The target is a phage head-tail adapter protein from [Ruminococcus] lactaris: MSINRDMKECRLIKEVFTRTTSGVQRRDRKVSGTIQAAIYKKNESKMYGSEVYLQATHTGVTRSRNIKAGDQLESDGVIYLIEDCNPDSRLTNLILKVIENG

The starting design is a 79-residue minibinder: PSPAERRREAIAEIFVLFGQLFRAFLAFFPEITEGEIDREIEKFLRSVLTVNGIDPDRYPAFEGMKAFLRSEYEAFKAQ

The predicted pose of the binder on its target:
């Protein structure tokens, strides 16, 4: 298998729910591991078809099946929110939004 | 630019993006055969369109995009 030069190791960040001593549910984020993904910037303002995808800033692919919408990826100091993913191919297709630049 | 020109430019940019994604796909699965590739292109294209909020059954450039991705496969195999 040839290595794609655009493929990068990303830290996978998942939400973890805990309950405080007072019973309040707390939402935290925790690094769950790493995955490899190729991530590309979209010029979605010019894409033909449904305007619903205009929110996303990036798209990507990954072998990982242990991800879902709401998870985050961190690569090179940039944090991406996974807006949606589709596993109906040999690779999972991702739609991503930058939420932190470092 | 006219509305039609903007649409053509948007379509061209989608082809570039989907080509990039597809070349990454091929690099991960170089063992895909000529007998499998049309089915794999169909699945890949439907998956990428769906995650981008585009209904594959209503995407006007679907057949053009399939042909483009097939040509990318041929170029990949010719290397």
């Amino acid at each position: 298998m040839s290595i794609n030069r655009d493929m990068k190791e990303c830290r996978l960040i998942k939400e973890v729910f805990t309950r405080t001593t007072s019973g309040v549910q707390r939402r935290d984020r925790k690094v769950s591991g790493t995955i490899q993904a190729a991530i590309y910037k979209k010029n979605e303002s010019k894409m033909y078809g449904s305007e619903v995808y205009l929110q996303a800033t990036h798209t990507g692919v990954t072998r990982s099946r242990n991800i879902k919408a709401g998870d985050q990826l961190e690569s090179d100091g940039v944090i991406y929110l996974i807006e949606d993913c589709n596993p109906d191919s040999r690779l999972t297709n991702l739609i991503l939004k930058v939420i932190e630049n470092g | 630019p006219s509305p039609a020109e903007r649409r053509r430019e948007a379509i061209a940019e989608i082809f570039v993006l989907f080509g990039q994604l597809f070349r990454a796909f091929l690099a991960f699965f170089p063992e895909i055969t000529e007998g499998e590739i049309d089915r794999e292109i169909e699945k890949f294209l439907r998956s990428v369109l769906t995650v981008n909020g585009i209904d594959p059954d209503r995407y006007p450039a679907f057949e053009g995009m399939k042909a483009f991705l097939r040509s990318e496969y041929e170029a990949f195999k010719a290397q």

Binder helix 1 lies across target strand residues Y40 and T59 to V61, reaching loop residues M47 and Y48 at one end and M7, R63 and L91 at the other. Helix 2 follows the target from D84 to I95, including the loop that carries R90. All structures and binding effects described here are computed, and none is measured.

The first mutant changes L to E at position 21 and F to E at position 28, both in helix 1. L21 rests on target Y40, T59, G60 and V61, and F28 on target M7, R63 and L91. It scores below the starting design and has no reliable pose. Burying a charge against the strands at position 21 is a plausible cost, although the mutations are not tested separately.

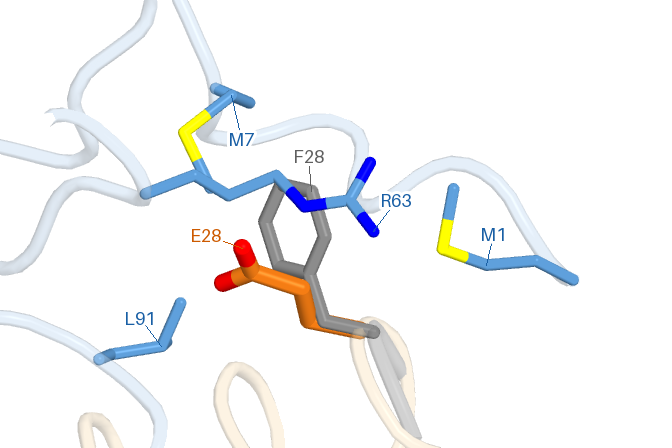
F to E at position 28 near target M7, R63 and L91, with the old side chain gray, the new one orange and target residues blue. Only one of the repeated predictions is pictured each time, with dashes for its possible hydrogen bonds; only those that persist from model to model count as bonds in the text.

In helix 2, T to H at position 50 replaces a residue that only grazes target N86. The mutation is predicted to impair binding. The model cannot place this mutant with confidence, and so slight an original contact does not explain the loss.

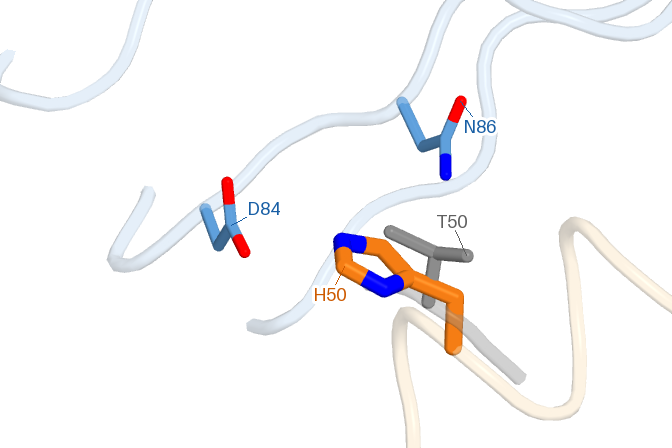
T to H at position 50, beside target D84 and N86.

E to Y at position 36 alters a helix 2 residue that forms a salt bridge with target R90. The modelled interaction gets weaker, and the pose is uncertain. A neutral tyrosine probably cannot replace the attraction between carboxylate and arginine.

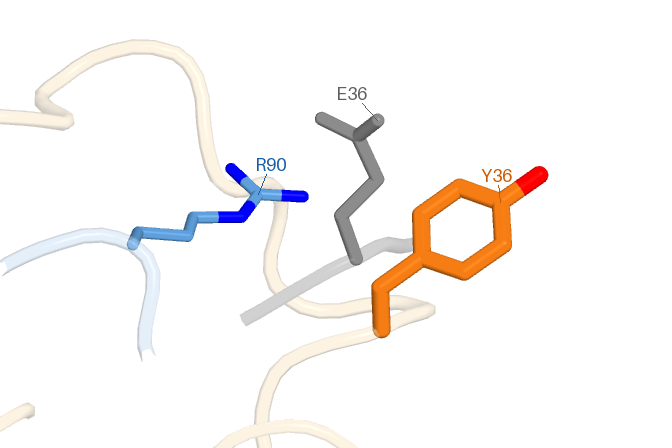
E to Y at position 36, with target R90.

The next mutant pairs I to V at position 11 with N to M at position 52. I11 has no steady target contact, while N52 hydrogen bonds to target K42 and touches target I95. It scores about level with the starting design, which is retained. Without a dependable pose, it is unclear whether methionine compensates for the hydrogen bond or the bond matters little.

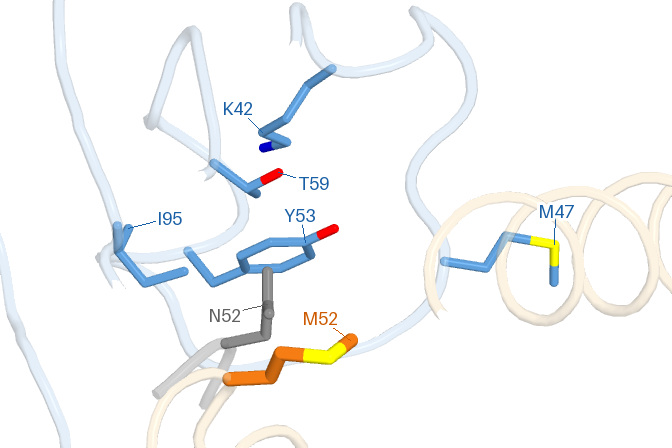
N to M at position 52, near target K42, Y53 and I95.

L to Y at position 17 and F to W at position 25 enlarge two helix 1 side chains. L17 lies against target T59, and F25 against target R90 and L91. The modelled interface deteriorates. No clear binding geometry emerges, but one or both larger side chains may be hard to accommodate.

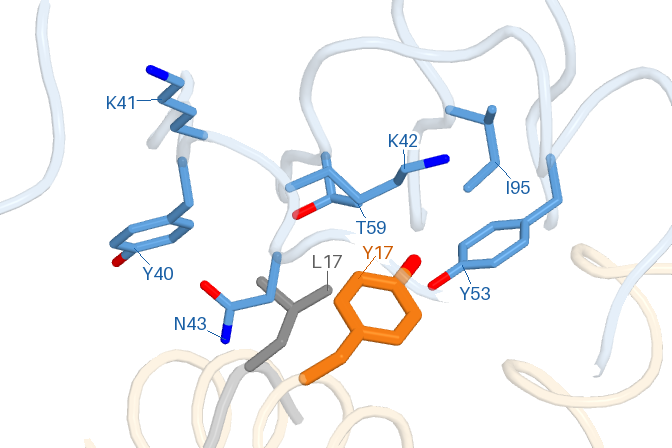
L to Y at position 17, among target Y40, K42, Y53 and T59.

R to V at position 7 comes with N to I at position 52. R7 lies against target Y48 and hydrogen bonds to it, while N52 engages target K42 and I95. This mutant scores below the starting design, still the best design so far. Its contacts are unresolved, though neither new side chain can hydrogen bond, which may contribute.

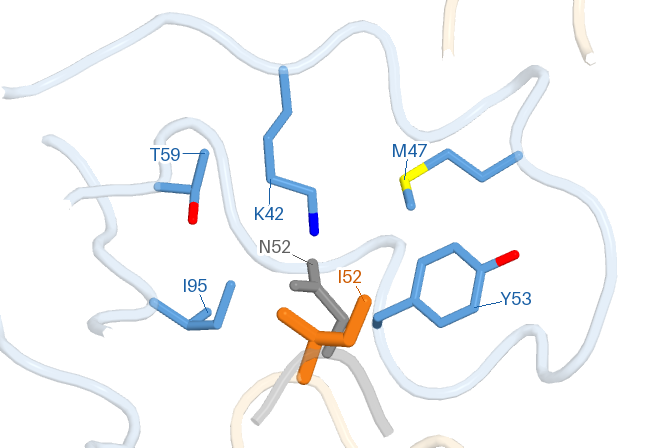
N to I at position 52, near target K42, Y53 and I95.

I to H at position 14 changes a helix 1 residue that sits against target M47 and Y48. The modelled interaction gets much stronger, and this becomes the best design so far. H14 keeps the contact with target Y48 but not M47, and binder A10 now also meets that tyrosine. The helix may settle differently against the loop, but these modest changes do not explain the size of the gain.

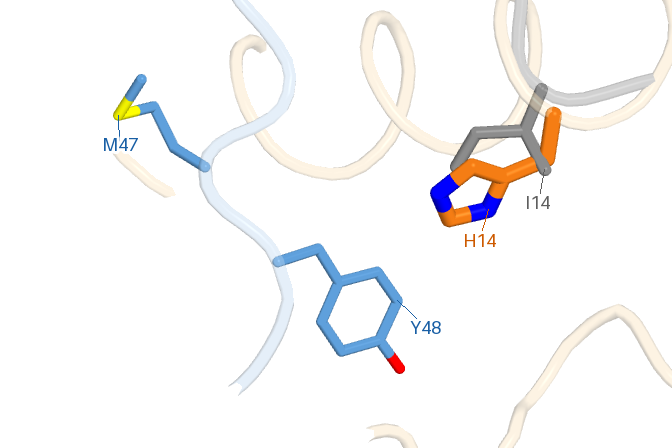
I to H at position 14, with target M47 and Y48.

With H14 carried forward, L to F at position 21 is combined with F to D at position 25. L21 covers target Y40 and T59 to V61, and F25 touches target R90 and L91. The mutant scores far below the best design so far and lacks a credible pose. A rigid ring may crowd the strands, while aspartate would remove nonpolar packing despite the nearby arginine.

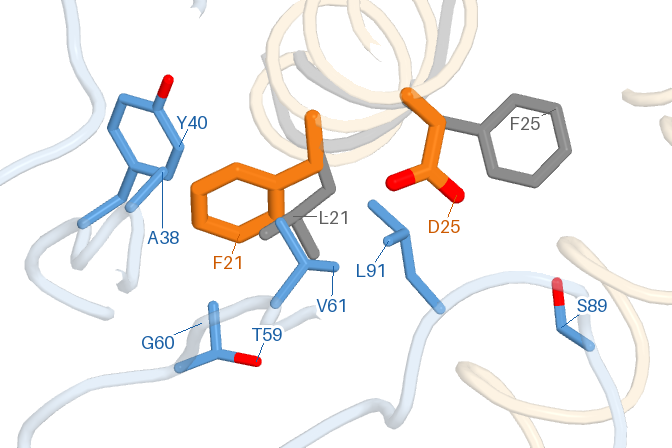
L to F at position 21 and F to D at position 25, near target Y40, V61 and L91.

Another mutant carries Q to F at position 20 and V to H at position 51. Q20 touches target Y40, and V51 nestles among target D84, C85, N86 and N93. The pair is predicted to impair binding severely, and its placement is uncertain. A larger, polar histidine may fit poorly in the valine's space, though the phenylalanine could also be responsible.

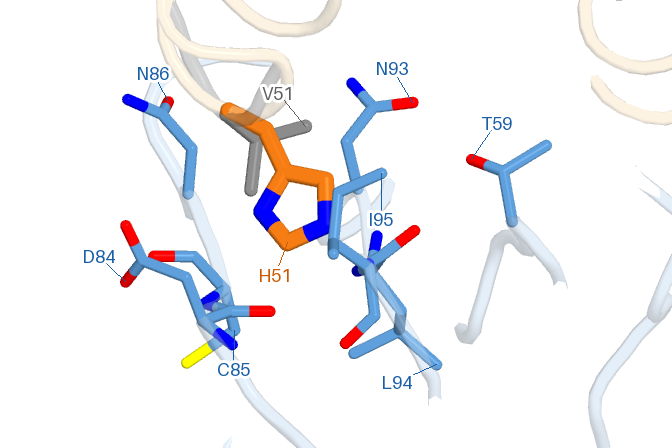
V to H at position 51, among target D84, C85, N86 and N93.

A to V at position 24 and F to L at position 25 alter neighbours in helix 1. A24 only brushes target N4, M7, A38, Y40 and V61, while F25 contacts target R90 and L91. The modelled interface improves, and both mutations are kept. V24 now sits against target A38, Y40 and V61, and L25 retains target R90. Elsewhere, binder L21, F28 and E31 lose their respective contacts with target T59, L91 and R90, and binder K43 approaches the like-charged R90. Better filling of the space over the strands may outweigh these costs, but neither mutation is tested alone.

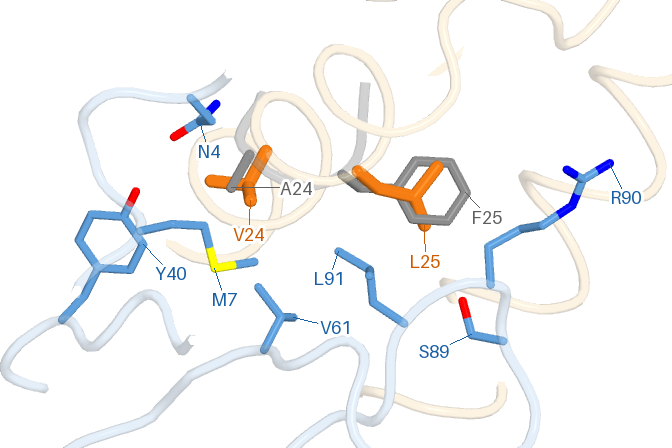
A to V at position 24 and F to L at position 25, with target Y40, V61, R90 and L91.

A to V at position 27 is paired with V to K at position 48. A27 lightly touches target I3 and N4, and V48 rests on target N93. The modelled interaction becomes far weaker, with no well-defined pose. One possible cause is a long, charged lysine confined between helix 2 and the target strands.

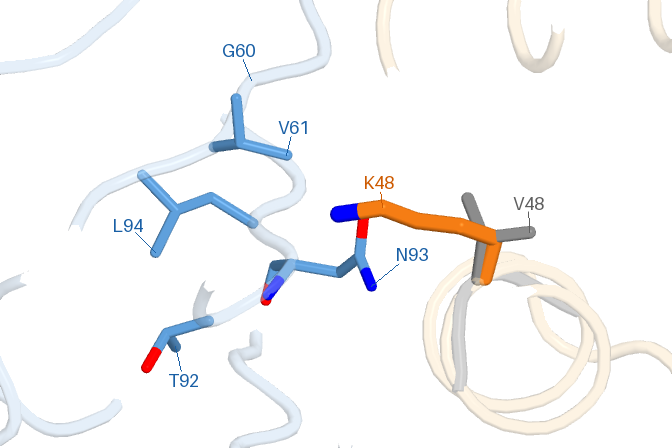
V to K at position 48, near target G60, V61 and N93.

The next mutant has Q to K at position 20 and F to E at position 28. Q20 contacts target Y40, and F28 contacts target M7 and R63. It scores above the best design so far and replaces it. K20 stays on target Y40, while E28 touches target M7 and L91 and makes a salt bridge and a backbone hydrogen bond with target R63. Binder V24 gains target M7, and binder F29 gains target R63. The new charge pair plausibly helps, although K20 may share the credit. The result also points toward E21 as the liability in the first mutant, albeit in a different background.

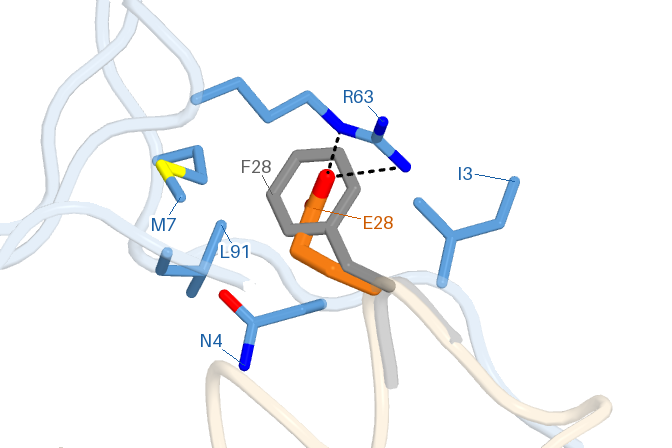
F to E at position 28, with target M7, R63 and L91.

E to L at position 40 replaces a helix 2 glutamate that lies along target R90 and forms a salt bridge with it. The modelled interface deteriorates sharply. The leucine's contacts cannot be assigned, but it offers no negative charge, which suggests that nonpolar packing alone is insufficient here.

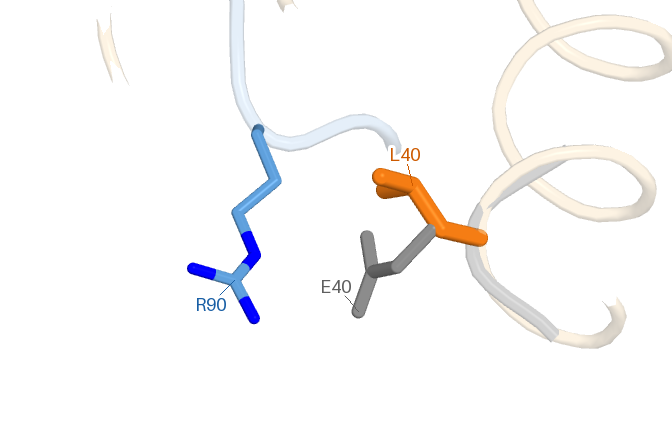
E to L at position 40, beside target R90.

R to V at position 6 accompanies F to Q at position 76. R6 leans on target M47 and Y48, whereas F76, in helix 3, has no lasting target contact. The mutant scores far below the best design so far and cannot be positioned reliably. Valine may be too short to reach the loop, and losing F76 could disturb the binder's own fold.

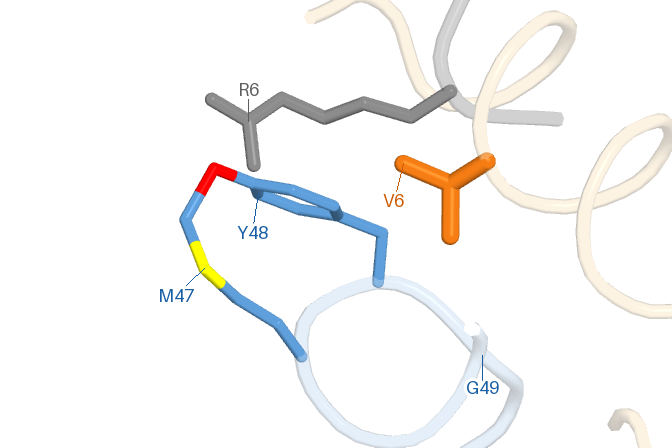
R to V at position 6, near target M47 and Y48.

E to D at position 40 and V to E at position 51 both fall in helix 2. E40 pairs with target R90, and V51 contacts target D84, C85, N86, N93 and I95. Together they are predicted to impair binding greatly, leaving the pose in doubt. The shorter aspartate may reach the arginine poorly, and E51 would bring a negative charge into a snug site beside target D84.

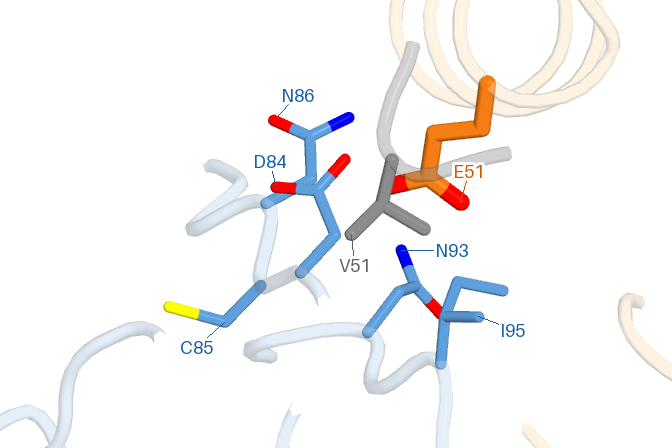
V to E at position 51, among target D84, N86, N93 and I95.

K to Q at position 43 removes a positive charge near target R90. The modelled interaction is essentially unchanged, and K43 stays. Q43 only skims target D88 and S89, so the repulsion it relieves is probably minor.

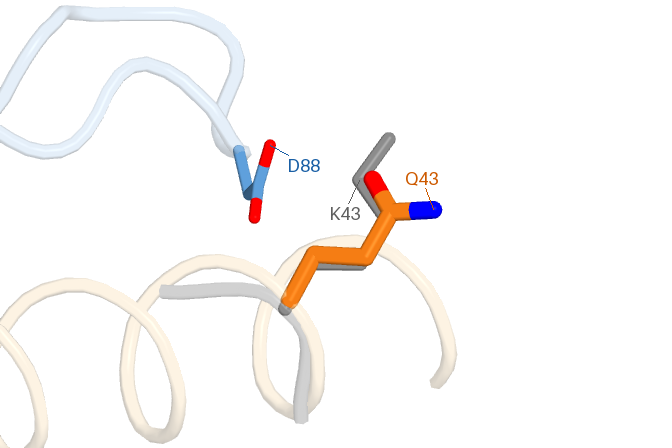
K to Q at position 43, with target D88.

H to L at position 14 is combined with V to A at position 48. In this background H14 has no steady target contact, and V48 touches target N93. The mutant scores on a par with the best design so far and is not adopted. L14 likewise makes no persistent contact, and A48 just reaches target N93. Histidine therefore seems dispensable at this stage, and a smaller residue tolerable at 48, although opposing effects could cancel.

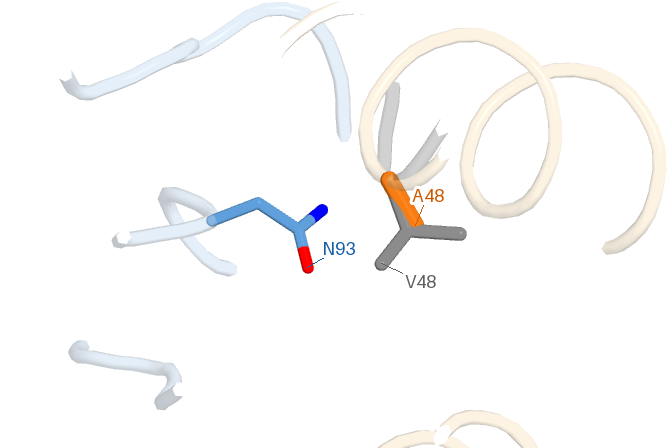
V to A at position 48, beside target N93.

The best design overall carries H14, K20, V24, L25 and E28, scores far above the start and has a confidently predicted interface: PSPAERRREAIAEHFVLFGKLFRVLLAEFPEITEGEIDREIEKFLRSVLTVNGIDPDRYPAFEGMKAFLRSEYEAFKAQ

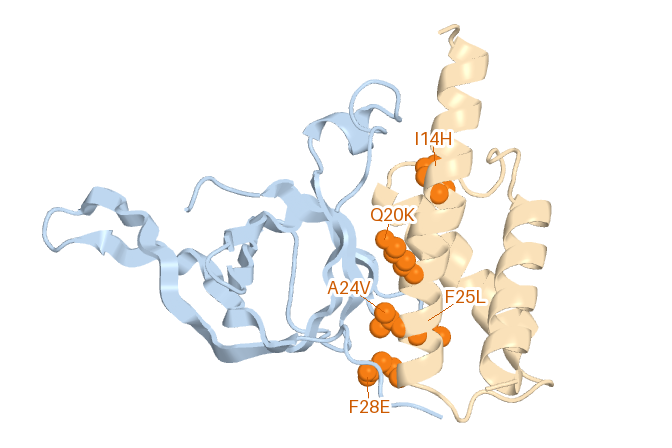
The final complex, with the target pale blue, the binder pale orange and side chains that differ from the start as orange spheres.

The predictions favor a binder with medium-sized aliphatic residues over the target strands: L17, L21 and V24 on the surface formed by target A38, Y40 and T59 to V61. They also favor a small nonpolar residue at 48 and a compact V51 near target N93, with binder S47 hydrogen bonding to target N86 and N93. Around this core, binder glutamates meet target arginines, E36 and E40 at R90 and E28 at R63. Binder L25 and F29 cover target R90 and L91, and the long R6 reaches target M47 and Y48. Histidine is preferred to isoleucine at position 14, for reasons the contacts leave open.

The clearest changes to avoid are replacing E36 or E40 with an uncharged, hydrophobic residue and placing histidine at 50. Paired mutations also argue, less directly, against charge at 21, 25, 48 or 51 and against larger rings at 17, 21, 25 or 51.